Student: An arginine on one of the target's strands faces the binder, with leucines and acidic loop residues elsewhere in the site. The target is a YlxR domain-containing protein from Bowdeniella nasicola, and the binder is a nanobody.

The target sequence is: MSDVVHVPERTCVGCRTRAPRDQLIRFVLREGRACYDPQAAASGRGAWLHPDETCRQAALRNRGMSRAFRTQVLAIDEITQ

The starting nanobody is: QVQLVETGGGSVQAGDSLTLSCAASERISSFSDMGWYRQVPGKEREPVAALFIKEDFENYADSVEGRFTISRDNAKNTMYLRMSSLKPEDTAVYYCAATLIISPTGSRKYWGQGTQVTVSS

A model of the two together, with the target as the first chain:
């Protein structure tokens, strides 16, 4: 039996590095905005981001959310944890 | 409870300028961000410009960058969209929107009723 727990990786849309999904937070597209999905359960395509302001700001400037959602996205929810 | 009212729409010719106003019933400093969206009948509402209040940062759709400027006047609780070099493709109903953070994991989005901009060639 294996004791290893495999956690899927996702690419952070801000810094563009891969990380285990449990180190990232999920956003979904709602009405042209990347909305924070704290339970990672909302329907639709997800985008993933490190939970820090540096990566949020990078995603705003590098168009990372627009790339992830394949449409123009100009706004990303604040991270208020 | 937040109300947003757009004014300044109208019919103009290609190359003209218009300035849209969005008067808010709350202080602009209360919002995390505000923005302008537009909608052509039969299509989804698309973002045009966003203003991040705390960051004092502006973001624009590619189709309007260099032609449109978002701004605000905190004393008047009003956001603006200055539109120059208007094209027929800019014809749409324009909506202002504002986002209020209501909890650590929640926000509430408010929309205006919209104002028509029509650009003739």
């Amino acid at each position: 039996m294996s004791d290893v727990v495999h956690v899927p990786e996702r690419t952070c849309v801000g810094c563009r590095t891969r990380a285990p999904r449990d180190q990232l937070i999920r956003f979904v597209l709602r009405e042209g905005r990347a909305c924070y999905d704290p339970q990672a359960a909302a329907s639709g395509r997800g985008a993933w981001l490190h939970p820090d302001e540096t990566c949020r700001q990078a995603a705003l400037r590098n168009r990372g959310m627009s790339r992830a959602f394949r449409t123009q996205v100009l706004a990303i929810d604040e991270i208020t944890q | 409870q937040v109300q947003l009212v757009e004014t300044g729409g109208g019919s103009v010719q290609a190359g003209d300028s218009l300035t849209l106003s969005c008067a808010a019933s709350e202080r602009i400093s209360s919002f995390s961000d505000m923005g302008w969206y537009r909608q052509v009948p039969g299509k989804e509402r698309e973002p045009v410009a966003a203003l991040f209040i705390k960051e004092d940062f502006e973001n624009y759709a590619d189709s309007v960058e260099g032609r449109f400027t978002i701004s605000r006047d905190n004393a008047k609780n009003t956001m603006y969209l200055r539109m120059s070099s208007l094209k027929p493709e800019d014809t749409a109903v324009y909506y202002c929107a504002a986002t209020l953070i209501i909890s650590p994991t929640g926000s509430r989005k408010y929309w205006g009723q919209g104002t028509q901009v029509t650009v003739s060639s």

How do they meet?

Tutor: That arginine, target Arg33, forms a salt bridge with binder Asp33 in CDR1, while CDR2 rests against target Leu60, Leu74 and Ala75. Numbering is sequential along each chain, with no antibody scheme. Every structure and outcome here is computed, not measured.

Student: Take the start as our baseline. What does D33V do to binding?

Tutor: It is predicted to impair binding severely. Binder Asp33 pairs with target Arg33, whereas the valine variant has no reliable pose. Losing the negative charge may contribute.

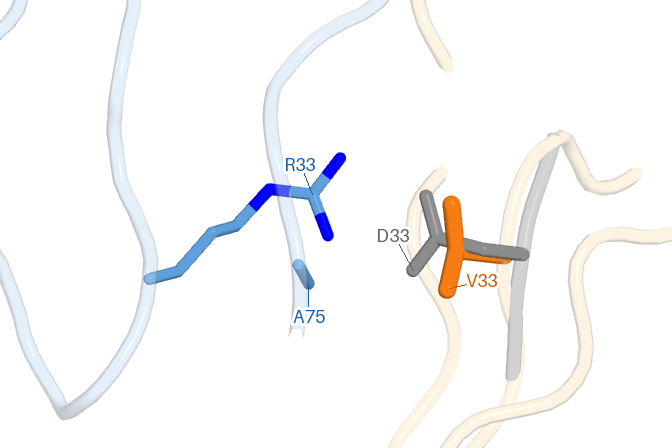
D33V is laid onto the earlier pose near target Arg33 and Ala75, with the old side chain gray, the new one orange and target residues blue. In every panel, a dashed line is a polar contact in that particular model; the discussion ignores those that don't recur across predictions.

Student: Would I101R be worth keeping?

Tutor: Yes, predicted binding improves. In CDR3, Ile101 only grazes target Glu78. Arginine forms a salt bridge with it and lies against target Thr80, so a long, positive side chain seems to suit this acidic loop. Binder Asp62 and Thr105 also gain packing against target Gln72 and Tyr36, respectively. This swap joins the baseline.

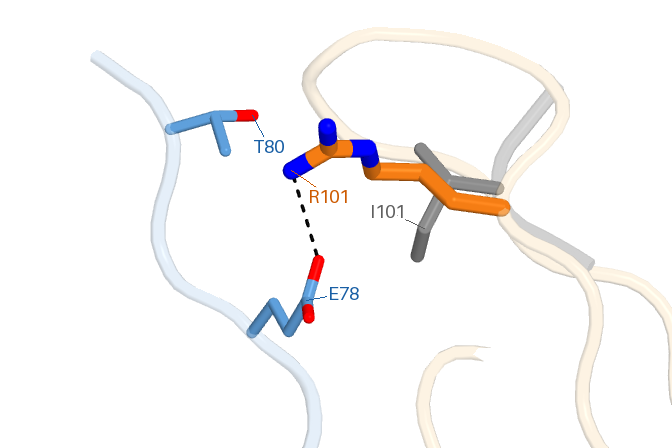
I101R is shown with target Glu78 and Thr80.

Student: Tighter or looser binding after F52Y?

Tutor: Looser, as modelled. Phe52 in CDR2 contacts target Leu60 and Ala75. Tyrosine keeps Leu60 and hydrogen-bonds to the target's Leu74 backbone, but gives up Ala75, and binder Thr105 leaves target Tyr36. The added hydroxyl may fit this nonpolar patch poorly.

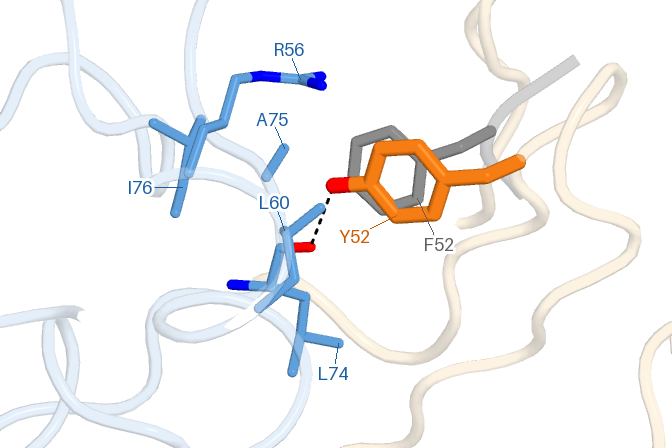
F52Y is shown with target Leu60, Leu74 and Ala75.

Student: How does F52W compare with the baseline?

Tutor: It is expected to underperform badly. Phenylalanine's packing against target Leu60 and Ala75 gives way to an uncertain pose, perhaps because the larger ring lacks room.

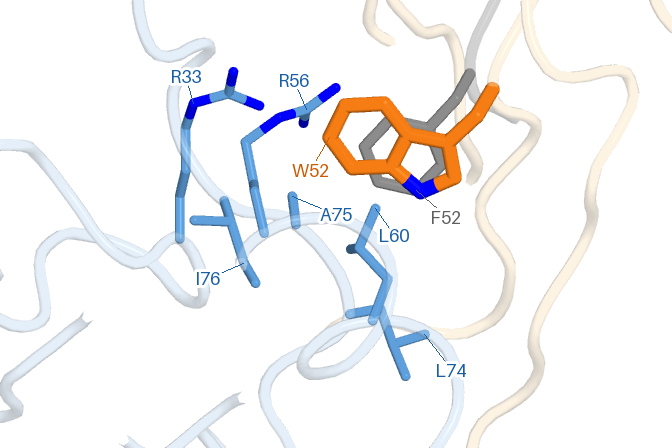
F52W appears beside target Leu60, Ala75 and Ile76.

Student: Does N59Y enhance binding?

Tutor: No, it greatly reduces predicted binding. Asn59 in CDR2 hydrogen-bonds to the backbone of target Leu60 and Leu74 and nestles against the latter. The tyrosine variant cannot be placed confidently. A bulky ring probably cannot reproduce the short amide's bonds.

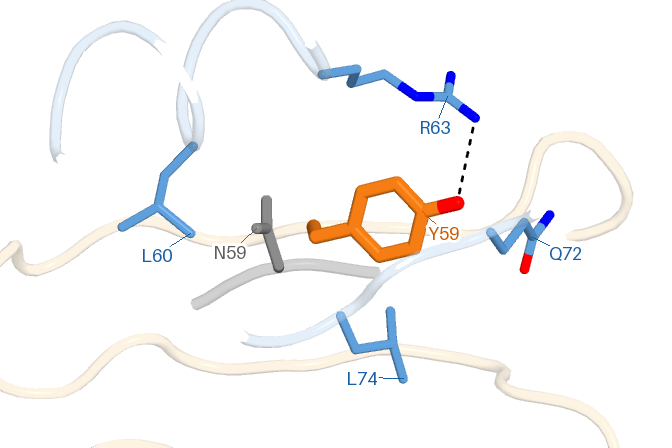
N59Y is shown with target Leu60, Arg63 and Leu74.

Student: Does D33E leave binding unchanged?

Tutor: No, computed binding falls sharply. Glutamate retains the charge that aspartate offers target Arg33, yet no dependable pose emerges. It is just one carbon longer, which suggests that reach matters as well as charge.

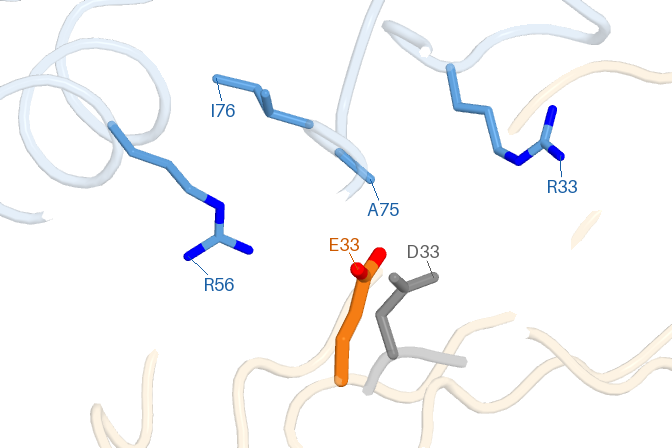
D33E appears beside target Arg33, Arg56 and Ala75.

Student: Explain what N59I does to binding.

Tutor: It impairs predicted binding. Isoleucine touches target Leu60, Arg63 and Leu74, but asparagine's bonds to the backbone vanish, and binder Ala50 loses target Leu74. Nonpolar contact apparently cannot repay those losses.

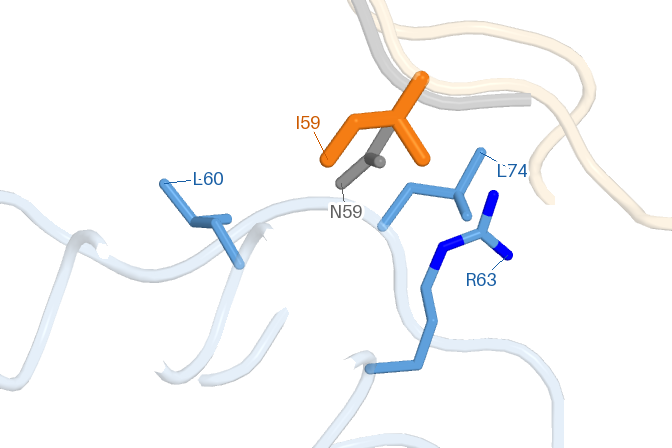
N59I is shown with target Leu60, Arg63 and Leu74.

Student: If S32L were adopted, would it be worth keeping?

Tutor: No, predicted binding declines steeply. Ser32 in CDR1 sits against target Glu78, while the leucine variant has no convincing pose. A larger, greasy side chain may be hard to accommodate beside that carboxylate.

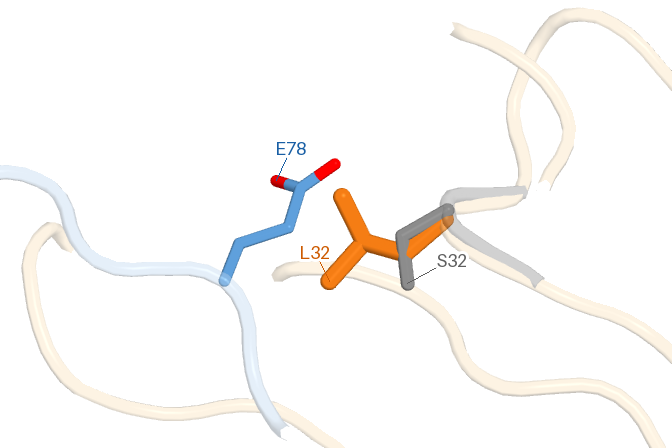
S32L is laid onto the earlier pose beside target Glu78.

Student: Tighter or looser after N59F?

Tutor: Far looser, by prediction. Asparagine's bonds to the backbone of target Leu60 and Leu74 are unavailable to a phenyl ring, and the pose becomes unreliable. Since tyrosine behaves similarly, bulk and the missing amide are the likely causes.

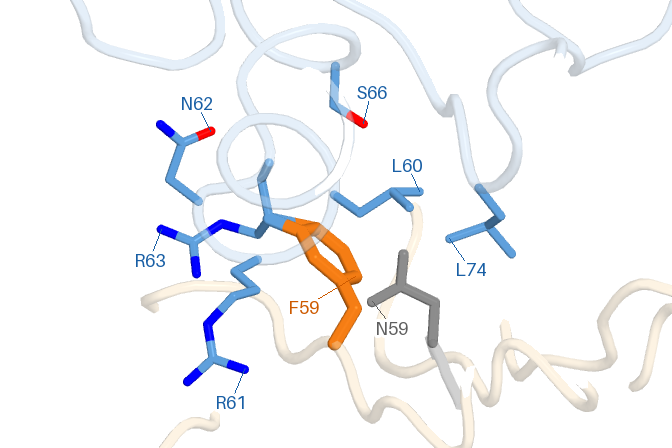
N59F appears beside target Leu60, Arg63 and Leu74.

Student: Evaluate S32D against the baseline.

Tutor: It is expected to underperform. Aspartate touches target Glu78 as serine does, but brings like charges together. Binder Arg101 loses its salt bridge to that glutamate, and binder Phe57 loses target Leu60, despite new packing at target Gly32 and Gln57. Together with the leucine trial, this suggests position 32 suits something small and neutral.

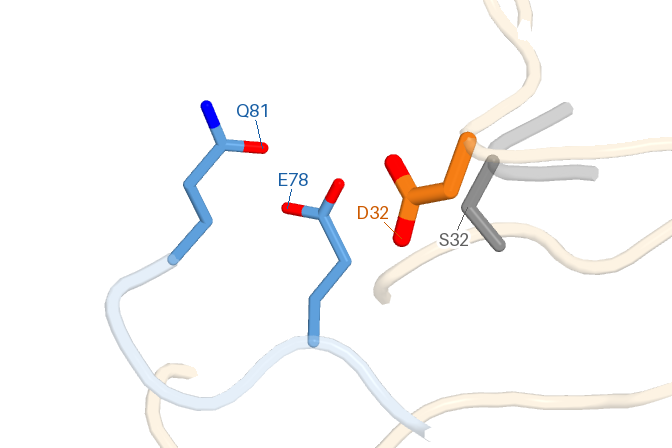
S32D is shown with target Glu78 and Gln81.

Student: Does the D33W variant enhance binding?

Tutor: No, modelled binding is much reduced. Tryptophan cannot replace aspartate's salt bridge to target Arg33, and there is no trustworthy pose from which to read new contacts.

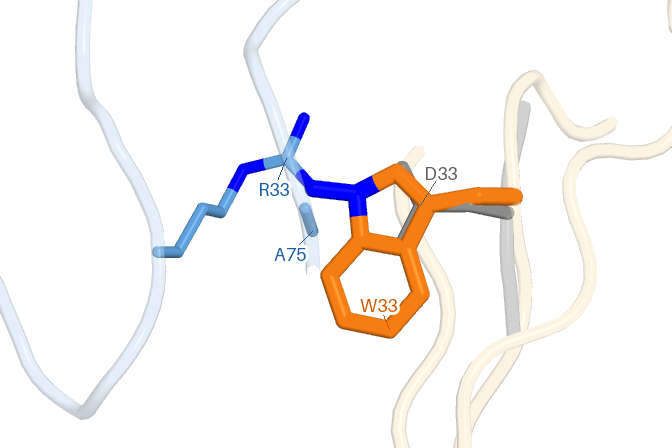
D33W appears beside target Arg33 and Ala75.

Student: Does K109Q leave binding unchanged?

Tutor: No, predicted binding goes up. Lys109 in CDR3 hydrogen-bonds to the backbone of target Glu31, but also lies against target Arg33, positive beside positive. Glutamine keeps the Arg33 contact without the charge. Relieving that repulsion seems to outweigh the lost hydrogen bond. The baseline now carries I101R and K109Q.

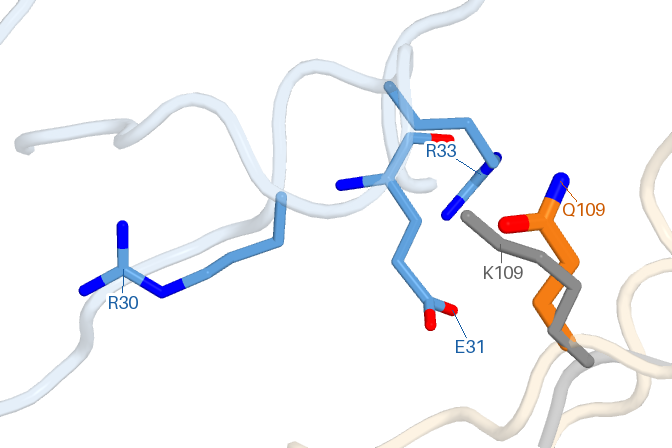
K109Q is shown with target Arg30, Glu31 and Arg33.

Student: What does F52Y do on this baseline?

Tutor: It again impairs predicted binding. Tyrosine keeps target Leu60 and bonds to the backbone of target Leu74, Ala75 and Ile76, but phenylalanine's packing against Ala75 disappears, and binder Gln109 leaves target Arg33. Extra hydrogen bonds need not help, since polar groups must shed water to make them.

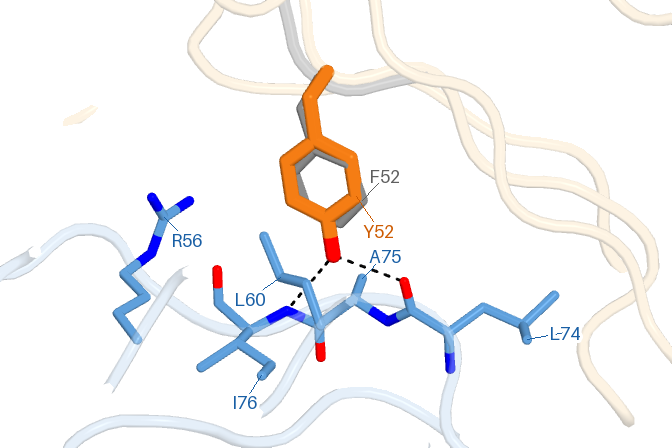
F52Y appears beside target Leu60, Leu74, Ala75 and Ile76.

Student: Would F52I be worth keeping?

Tutor: Yes, computed binding improves. Isoleucine covers target Leu60 and Ala75 as phenylalanine does, and its smaller size may let the surfaces settle together. Binder Asp33 now touches target Ala75, binder Glu55 packs against target Gln57, and framework Tyr37 bonds to the target's Glu31 backbone. Binder Lys54 loses its salt bridge to target Glu78, and binder Gln109 its contact with target Arg33. F52I joins the baseline.

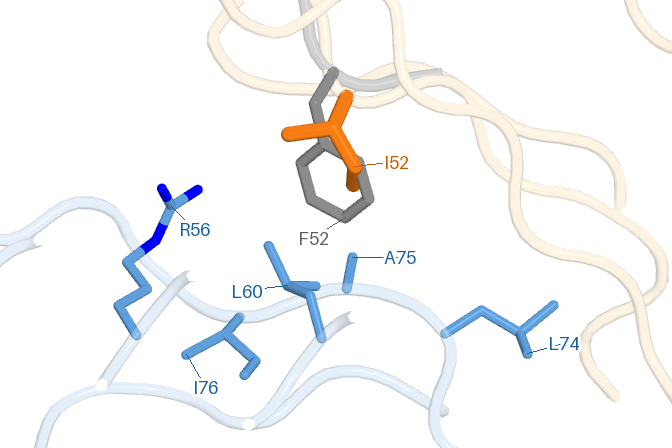
F52I is shown with target Leu60, Leu74 and Ala75.

Student: Tighter or looser with D33W in this setting?

Tutor: Much looser, as predicted. This time there is a pose: tryptophan lies against target Arg33 and Ala75, without aspartate's salt bridge. Binder Thr99 also loses its hydrogen bond and packing with that arginine. Binder Gln109 picks up both, apparently without making up the difference.

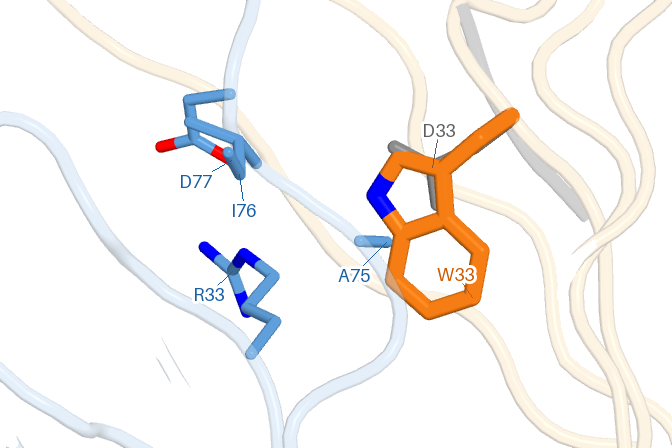
D33W appears beside target Arg33, Ala75, Ile76 and Asp77.

Student: How does T105I compare with the baseline?

Tutor: It probably matches it in predicted binding. Either side chain at this CDR3 position rests on target Tyr36 and Pro38, so threonine's hydroxyl seems dispensable. Binder Arg101 gains packing against target Glu78 with no evident benefit, and the swap is not carried forward.

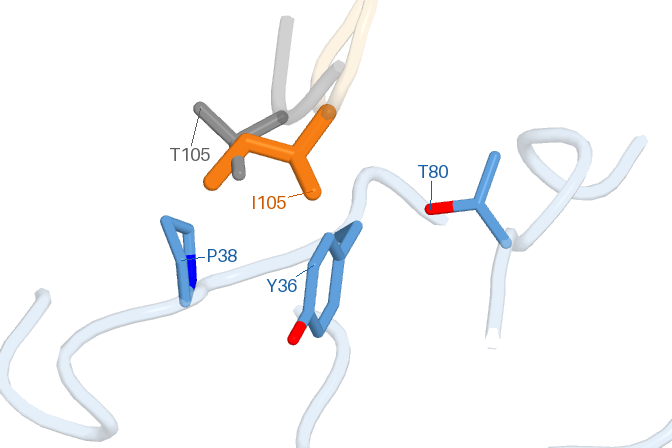
T105I is shown with target Tyr36, Pro38 and Thr80.

Student: Which design comes out best overall?

Tutor: The one combining F52I, I101R and K109Q, which is predicted to bind far better than the start.

Its sequence is: QVQLVETGGGSVQAGDSLTLSCAASERISSFSDMGWYRQVPGKEREPVAALIIKEDFENYADSVEGRFTISRDNAKNTMYLRMSSLKPEDTAVYYCAATLRISPTGSRQYWGQGTQVTVSS

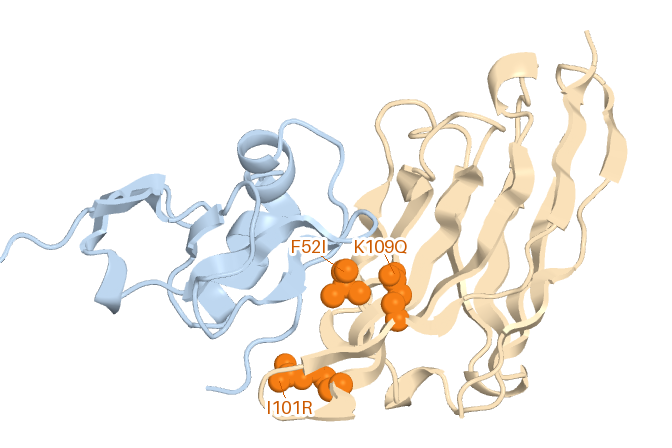
The final complex shows the target in pale blue and the binder in pale orange, with side chains that differ from the start as orange spheres.

Student: What does this target want from a binder?

Tutor: Around target Arg33, the predictions favor aspartate at binder position 33, supported by Thr99, with neutral glutamine preferred over lysine at 109. Against target Leu60, Leu74 and Ala75, they favor compact, nonpolar isoleucine at 52 and asparagine at 59 to bond with the backbone.

Near target Glu78 and Thr80, they favor small, neutral serine at 32 and arginine at 101. That arginine retains only its Thr80 contact in the final model, so the salt bridge may not be its whole contribution. Position 105 accepts threonine or isoleucine. Salt bridges also join binder Arg45 to target Glu31, binder Glu55 to target Arg56, and binder Asp62 and Glu65 to target Arg63, though no trial tests them.

The predictions argue against replacing binder Asp33, even with glutamate, and against tyrosine or tryptophan at 52, aromatic rings or isoleucine at 59, and leucine or aspartate at 32.